# Side-chain changes in a minibinder against an OmpA-like domain-containing protein

The target is an OmpA-like domain-containing protein from Fusobacteriaceae.

Target sequence: MKKLQILLAALTICTAANAAQLELKGGFEPFREGKNGYADFDRGASIGAEALFNCEDKPFDYGFGIERKSHFKGDSRSSNDLSGANAYPIYLTGKSFVSDDLFYVVGRLGWAMYENSGAEDGLYAGLGIGKQYGNITLEGMYEHFDVNTSSKFYSADQAGVFSLKVGYRFGENRRDVIAREKEETARLEQERYQAEEARLAAEKEAKEKEEAARLLAEEEALRAEETARAAAREEMLEKYSSITLSASYGVNELTTSELDSGLMDKINTDLADEAGVIEVKAYTDSKGSESYNKKLSQDRADKVADAIREKLTNENIEVKAEGLGETNFLNDNSTAELRRANRRVEIKFIAE

Starting binder sequence: MSEKEEIPKETREVSEELTKQMQEMFKTFEKIMAVLEKYLEALKRAGGNLNSPEVQKYAKELRELGKEFAPQLIKFLKTIESYLS

A model of the two together, with the target as the first chain:
């Protein structure tokens, strides 16, 4: 048992190292027919070894082998003479696998040598069929031997032998090659498929992220534009929160000459899309009665408001005039120059 | 892990001897196959005439290779047999 375990391990290593297949065979030969002579040959057993090589992508194995066939001599009634008679066919072999179930046809051709048999070395040929079951083979074969005997044990020119053989194969056999190639092909195809799926998923995700980023940027740009427009409108309206027109022609004289086309052009342009009220408020200095100054300032505001209405192009802006008399002085009334500044018309736009 | 299990000494020694014998047999087998190809080509050129000098030349070479091959095969089988008993 320990010796057999060592042999099996060593054969496994040896065949792997040489990238070869080896088959150890045992056989039984119930019929050994003698030809052109006196008697048949004794029954016997055999042991053999065979080295095999796969053809490239063909269901064909080829190689060489040897067997030792025991009791290979003429039919004898004496058992005492049997232990030393052997035949040693050495041969080239070919196995053609005829189905996916690993049935094969096998041919062998070689030379047989004889020991203690009384036979001359001669031609060996065999033809048979077999089946491989994993690492085990079963084989039936008809074998031809040239023997050319003149021994006292038997007399024959030829022997025909029917053999039943059981083999065990070491190394990578035909079945293993086919299975490994199919597995490798399937594995590579799976990897290709998974890689393509991953590529497409990444492309889709990247495209979705790009589109989301683009939409977000558009939204931010629109909000920034709206904010900027609102700020610009606020700044523009501040310009019209207080405009002061000075009196042009002396203390009690009313004038609209400061409403030149430049100011009204700016009002009509800047306030074109607005709605609200233009307030025209007029003021006097402290000279004169309160009731007189109230009336004078009202007349002045009314004239300025009428001038504005005449040139104003926006129908959504109302013009209101109010004379406030001797109120809201910008300066004390101590000098003519300070009183002149108090005599004014103020214009204010109030949006709504 | 990168470490490999070591092979028992006795198994390694038997494996090395069998490898040596197989390599000898493979070299002789390659020579036999090369000469066999030449023999078959010569036989075809001779129209099947086994007595052709060229056919006889390769036949002689095959016999000499067979004489070299036979003891190699016998030694291998006997080595195997020594472990089966």
């Amino acid at each position: 048992m320990k010796k057999l375990q060592i042999l099996l391990a060593a054969l496994t290593i040896c065949t792997a190292a040489n990238a070869a297949q080896l088959e150890l065979k045992g056989g039984f030969e119930p019929f050994r027919e003698g030809k052109n002579g006196y008697a048949d040959f004794d029954r016997g057993a055999s042991i053999g070894a065979e080295a095999l090589f796969n053809c490239e992508d063909k269901p064909f194995d080829y190689g060489f082998g040897i067997e030792r066939k025991s009791h290979f001599k003429g039919d004898s009634r004496s058992s005492n003479d049997l232990s030393g008679a052997n035949a040693y066919p050495i041969y080239l072999t070919g196995k053609s696998f005829v189905s996916d179930d690993l049935f094969y046809v096998v041919g062998r051709l070689g030379w047989a040598m004889y020991e203690n048999s009384g036979a001359e070395d001669g031609l060996y040929a065999g033809l048979g069929i077999g089946k491989q079951y994993g690492n085990i083979t079963l084989e039936g074969m008809y074998e031809h031997f040239d023997v050319n005997t003149s021994s006292k044990f038997y007399s024959a020119d030829q022997a025909g032998v029917f053999s039943l053989k059981v083999g065990y194969r070491f190394g990578e056999n035909r079945r293993d090659v086919i299975a490994r190639e199919k597995e490798e092909t399937a594995r590579l195809e799976q990897e290709r498929y998974q890689a393509e799926e991953a590529r497409l998923a990444a492309e889709k995700e990247a495209k979705e992220k790009e589109e989301a980023a683009r939409l977000l940027a558009e939204e931010e740009a629109l909000r920034a534009e709206e904010t900027a427009r609102a700020a610009a409108r606020e700044e523009m309206l501040e310009k019209y929160s207080s405009i002061t027109l000075s009196a042009s022609y002396g203390v009690n004289e009313l004038t609209t000459s400061e409403l030149d086309s430049g100011l009204m052009d700016k009002i009509n342009t800047d306030l074109a899309d607005e709605a609200g009220v233009i307030e025209v408020k007029a003021y006097t200095d402290s000279k004169g009665s309160e009731s007189y100054n109230k009336k004078l300032s009202q007349d002045r505001a009314d004239k300025v408001a009428d001038a504005i209405r005449e040139k104003l192009t926006n129908e959504n802006i109302e013009v209101k005039a109010e004379g406030l008399g001797e109120t809201n002085f910008l300066n004390d009334n101590s000098t003519a120059e300070l009183r002149r500044a108090n005599r004014r018309v103020e214009i204010k736009f109030i949006a709504e | 892990m990168s470490e490999k299990e070591e092979i028992p000494k006795e198994t390694r020694e038997v494996s090395e001897e069998l490898t040596k014998q197989m390599q000898e047999m493979f070299k002789t087998f390659e020579k036999i196959m090369a000469v066999l190809e030449k023999y078959l080509e010569a036989l075809k050129r001779a129209g099947g005439n086994l007595n052709s000098p060229e056919v006889q030349k390769y036949a002689k070479e095959l016999r000499e290779l067979g004489k070299e091959f036979a003891p190699q095969l016998i030694k291998f089988l006997k080595t195997i047999e020594s472990y089966l008993s």

All structures and outcomes here are computed predictions, and none has been tested by experiment.

## Round 1: S15N

With S15N, the binder ranks far worse than the starting design, which remains the incumbent. Binder S15 sits in helix 1, against A10 and I13 of a target helix. The variant cannot be placed reliably on the target, so its contacts are unknown. A plausible inference is that serine suits the close approach of the two helices, while the larger polar amide of asparagine fits poorly against these nonpolar residues.

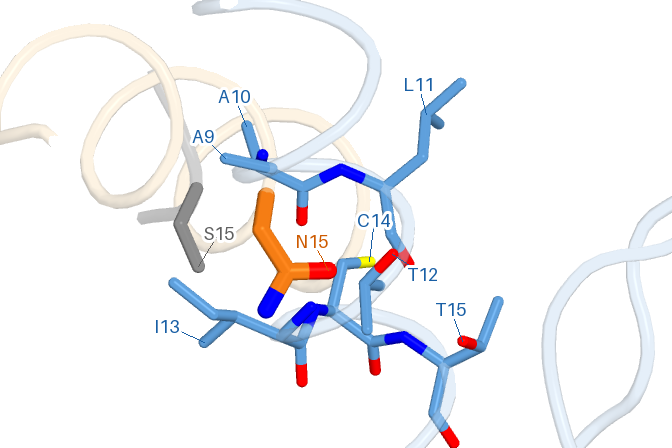
S15N laid onto the earlier design's pose near target A10, I13 and C14, with the old side chain in gray, the new one in orange and target residues in blue. The close-ups each come from a single predicted structure, whose polar contacts are dashed; the text follows the consensus of the predictions, so the two can differ.

## Round 2: K20R, M22Y and G66K

Predicted binding is greatly reduced when K20R, M22Y and G66K are made together, and the incumbent stays. Before the changes, binder M22 in helix 1 rests on target C14, while K20 has no lasting contact with the target. Binder G66, in helix 2, only grazes target I90.

No dependable bound arrangement emerges for the variant. A rigid tyrosine ring may not fit where flexible methionine does, but the round does not separate this from the other changes.

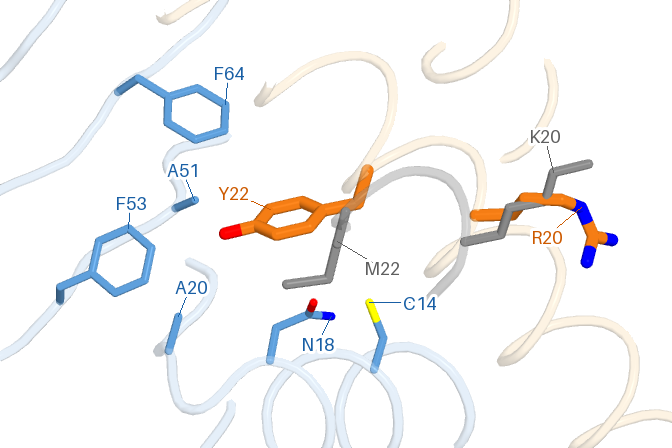
M22Y and K20R, with target C14, N18, A20, A51, F53 and F64.

## Round 3: T19W, G66Y and L73W

T19W, G66Y and L73W make the modelled interface deteriorate sharply, and all are discarded. In the incumbent, binder L73 in helix 2 lies on a hydrophobic patch of the target's strands, formed by F64, I66 and I90. Binder T19 brushes target C14 and N18, and binder G66 brushes target I90.

Every change adds a large aromatic ring, so crowding is a reasonable suspicion, particularly where leucine is already well surrounded. The variant's placement is too uncertain to confirm it.

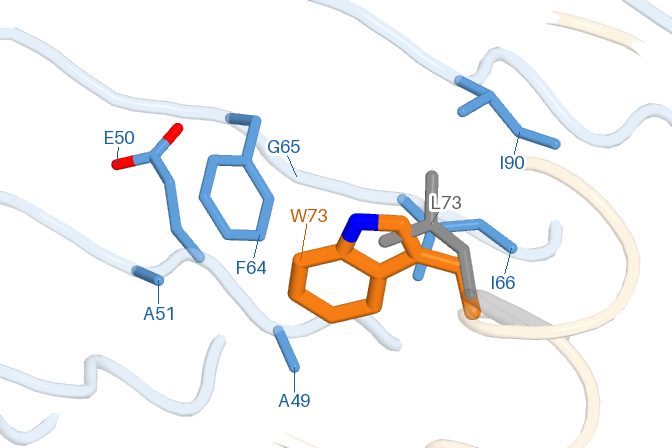
L73W among target A49, A51, F64, I66 and I90.

## Round 4: V14M, F29S and I80E

The combination of V14M, F29S and I80E ranks far worse, leaving the incumbent in place. All of the original side chains make hydrophobic contacts. Binder V14 meets target I6 and A10, and binder I80 meets target L7 and L24. The ring of binder F29 spreads across target F53, Y62, G63, F64 and L92.

The variant has no well-defined position on the target. Serine removes a broad ring and glutamate brings a charge toward leucines, so either could be costly. The part played by V14M is unknown.

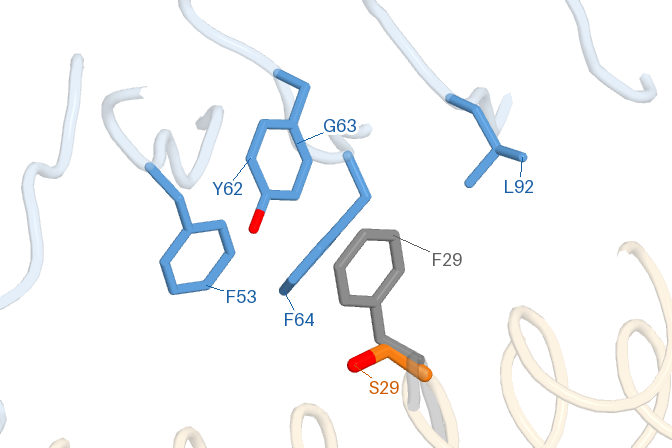
F29S laid onto the earlier design's pose, with target F53, Y62, G63, F64 and L92.

## Round 5: E10Y

E10Y alone greatly reduces predicted binding and is not kept. Binder E10, early in helix 1, leans on target I6, presumably through the nonpolar part of its side chain. Tyrosine might seem a good partner for isoleucine, yet the variant yields no trustworthy complex. The original contact does not explain so large a loss.

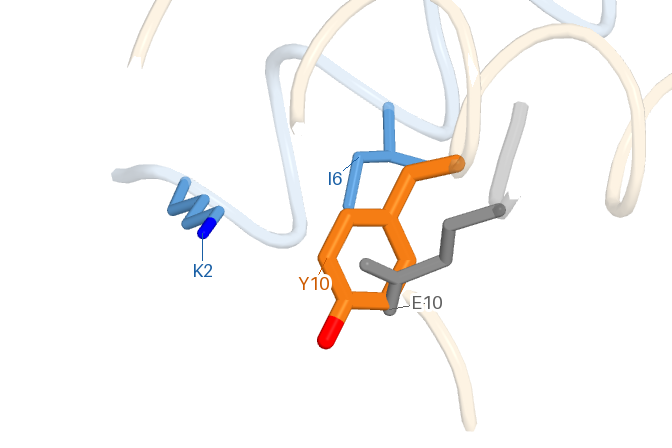
E10Y overlaid on the earlier design's pose, beside target K2 and I6.

## Round 6: V14E, F29S and E81M

Under V14E, F29S and E81M, the modelled interface deteriorates severely, so the incumbent holds. Binder E81 in helix 2 normally touches target I47 and forms a salt bridge with target R68, which methionine cannot do. V14E puts a charge where the binder faces nonpolar target I6 and A10. F29S again strips away the ring that covers target F64 and its neighbours.

Each is a credible cause, but the changes arrive together and the variant's contacts cannot be read with confidence.

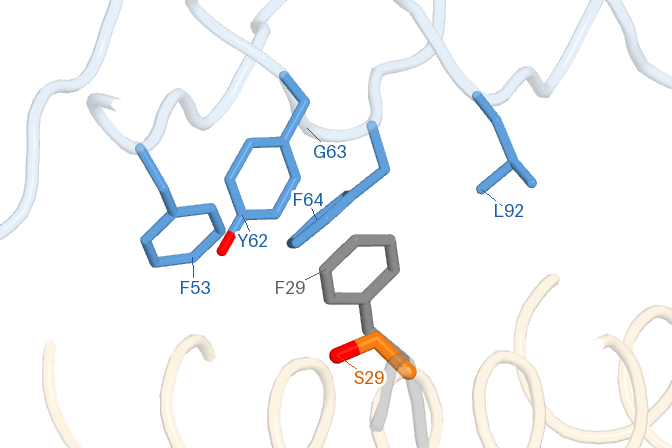
F29S superimposed on the earlier design's pose, facing target F53, Y62, G63, F64 and L92.

## Round 7: F76V

The single change F76V ranks far worse than the incumbent and is dropped. Binder F76 reaches from helix 2 to L22 and A49 on the target's strands. With valine there, the binder no longer settles convincingly on the target. Valine is hydrophobic too, so the likely problem is size or shape: target A49 projects very little, and a short side chain may fail to reach it.

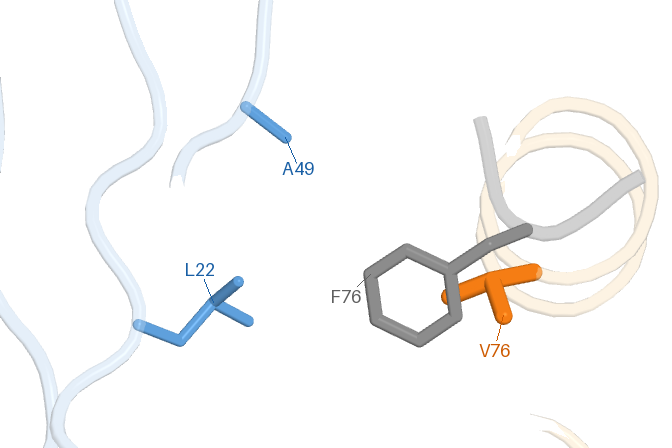
F76V opposite target L22 and A49.

## Round 8: F69W, F76I and L77V

Predicted binding falls steeply with F69W, F76I and L77V, and the set is not carried forward. All lie in helix 2. In the incumbent, binder F69 contacts target F64, binder F76 contacts target L22 and A49, and binder L77 lies over target G48, I66 and E67.

The variant's binding geometry is unresolved. The smaller, beta-branched residues at binder positions 76 and 77 could leave gaps against the strands, although no individual effect can be extracted from this combination.

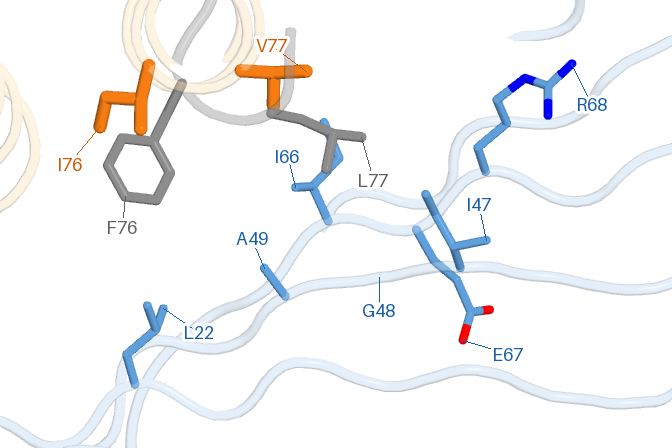
L77V and F76I, with target L22, G48, A49, I66 and E67.

## Round 9: L36F, I80W and Y83S

A variant carrying L36F, I80W and Y83S ranks far worse, and the incumbent is retained. Binder L36 has only a glancing contact with target L92. Near the end of helix 2, binder I80 sits against target L7 and L24, and binder Y83 against target K3 and L7.

Tryptophan may overfill the isoleucine's space, and serine would give up the surface that tyrosine covers. Both ideas are tentative, since the changes are combined and give no reliable complex.

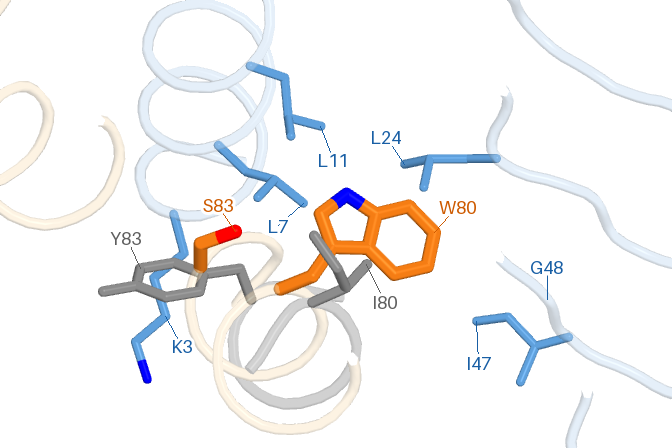
I80W and Y83S laid onto the earlier design's pose, near target K3, L7, L24 and I47.

## Round 10: F76I

On its own, F76I greatly reduces predicted binding, so the starting design remains the incumbent. The binder again loses the ring that meets target L22 and A49, and again cannot be placed with confidence. This change could by itself account for the result of round 8.

Isoleucine and valine are both smaller than phenylalanine and branch near the backbone. Their shared result suggests that this site needs the ring's reach or flat shape as well as its hydrophobicity.

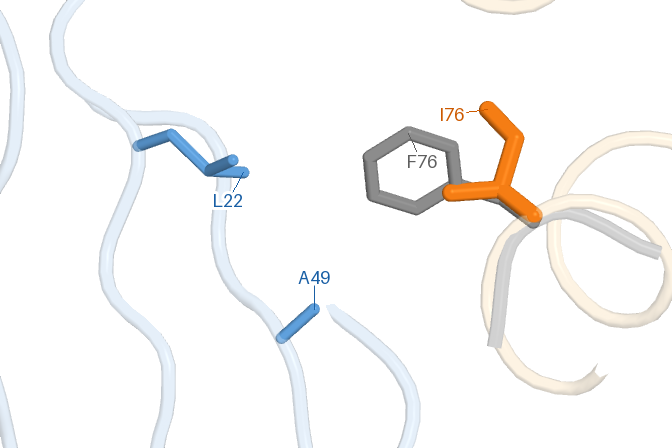
F76I beside target L22 and A49.

## Round 11: F26H, F29Y and G66K

With F26H, F29Y and G66K, predicted binding is greatly improved, and this variant becomes the incumbent. Where binder G66 only grazed target I90, K66 now lies against target W111 and forms a salt bridge with target D121. Lysine suits such a site, offering a hydrocarbon stretch to the ring and a positive tip to the carboxylate.

Binder H26 keeps the contact with target F53 but gives up those with N18, A20 and F64. Binder Y29 still covers target Y62, G63, F64 and L92, while losing F53. Elsewhere, binder M22 picks up target A51, and binder M33 picks up target L92.

The salt bridge is an attractive explanation, but no variant isolates it. G66K is also part of the much poorer design in round 2, so it does not guarantee a gain, and the credit belongs to the whole set.

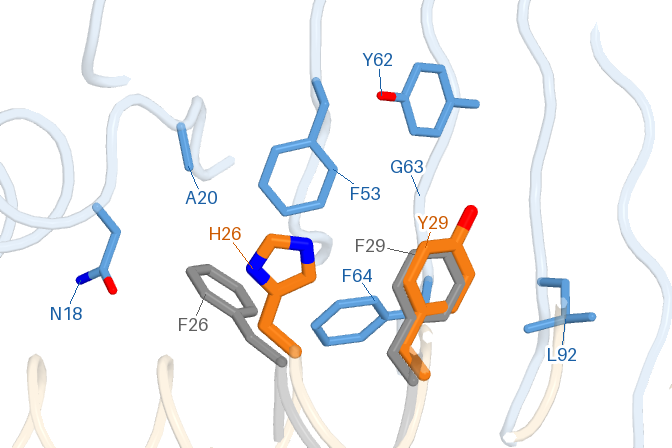
F29Y and F26H, with target N18, A20, F53, Y62, F64 and L92.

## Round 12: F69W

The modelled interface improves when F69W is added, and the change is carried into a new incumbent. Binder F69 touches only target F64, whereas W69 keeps that contact and extends to target I90, Y91, L92 and W111. Binder H26 also gains target F64, while binder I74 loses a contact with target M113.

The larger indole probably helps by covering hydrophobic strand surface that phenylalanine leaves open. Its presence in round 8 shows that a poorly ranked combination can contain a change that is useful in another setting.

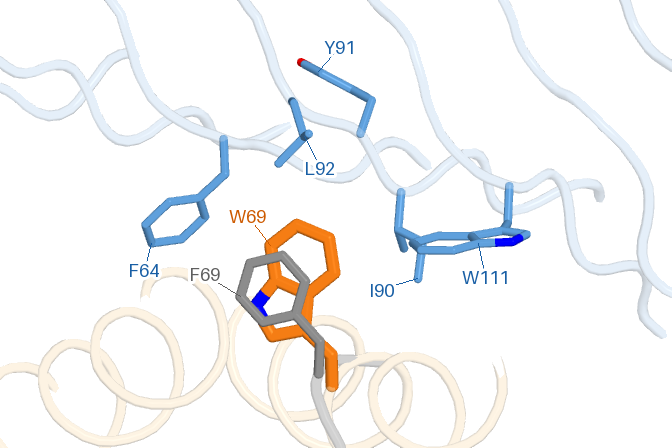
F69W with target F64, I90, Y91, L92 and W111.

## Round 13: Y29V

Y29V ranks worse than the incumbent, so tyrosine stays. Binder Y29 spans target G63, F64 and L92 at this stage, but V29 reaches only F64. Binder W69 also loses its contact with target L92. The inference is that an aromatic ring covers this patch better than a short side chain, which agrees with the poor ranking of both combinations containing F29S.

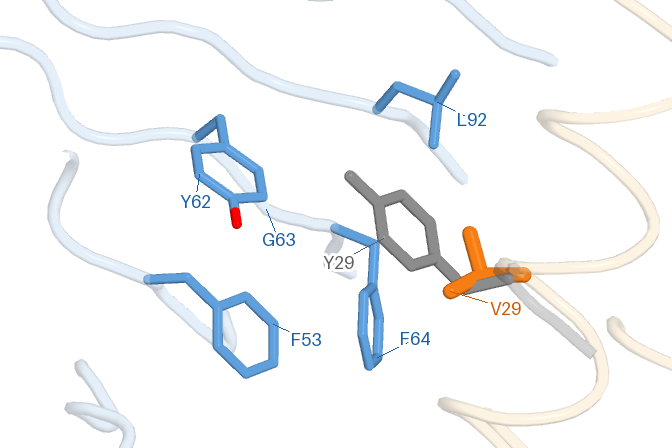
Y29V facing target F53, Y62, G63, F64 and L92.

## Round 14: M25S

M25S leaves predicted binding essentially unchanged, and the incumbent keeps its methionine. At this helix 1 position, both binder M25 and S25 touch target F64, though binder M22 loses its contact with target A51 in the variant. The long methionine side chain apparently adds little here, perhaps because other binder residues already surround target F64.

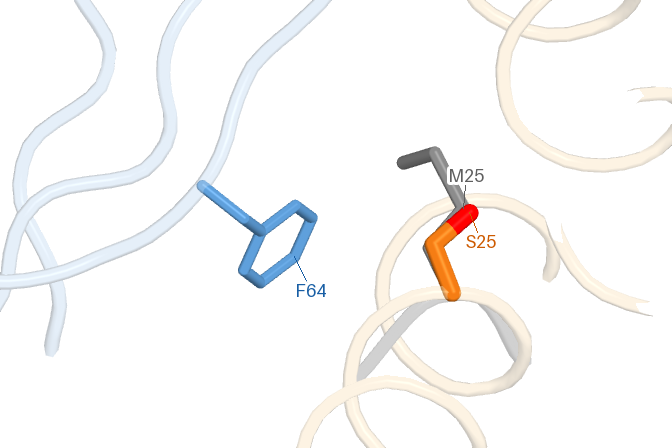
M25S next to target F64.

## The resulting design

The best design overall comes from round 12 and carries F26H, F29Y, G66K and F69W. It ranks far better than the start, and its interface is predicted with confidence.

Final binder sequence: MSEKEEIPKETREVSEELTKQMQEMHKTYEKIMAVLEKYLEALKRAGGNLNSPEVQKYAKELRELKKEWAPQLIKFLKTIESYLS

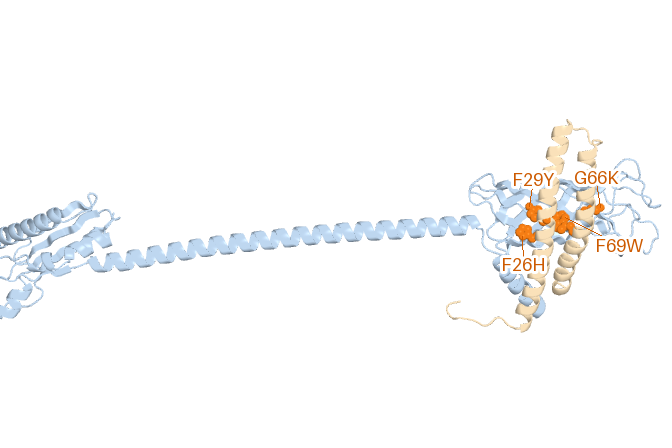
The whole final complex, with the target in pale blue, the binder in pale orange and the side chains from F26H, F29Y, G66K and F69W as orange spheres.

## What this target wants from a binder

The predictions favor broad hydrophobic coverage of the target's strands, led by aromatic side chains. Single changes give the clearest evidence. Tryptophan beats phenylalanine at binder position 69, over target F64, I90 and L92. Tyrosine beats valine at binder position 29, and phenylalanine is strongly preferred to valine or isoleucine at 76.

Binder K66, paired with target W111 and D121, is favored together with H26 and Y29, though their separate shares are unknown. The best model also retains nonpolar contacts from binder V14, L18, M22, L73, L77 and I80, the ring of binder Y83, and the salt bridge from binder E81 to target R68. None of these retained residues is tested alone.

Along the target's first helix, the predictions favor keeping binder E10 and the small S15, and avoiding tyrosine and asparagine there, respectively. Binder position 25 is more forgiving and accepts serine. Shortening the aromatic side chains at 29 or 76 is disfavored. So, on the weaker evidence of combined changes, are negative charges at binder positions 14 and 80 and bulky rings at 22, 73 and 80.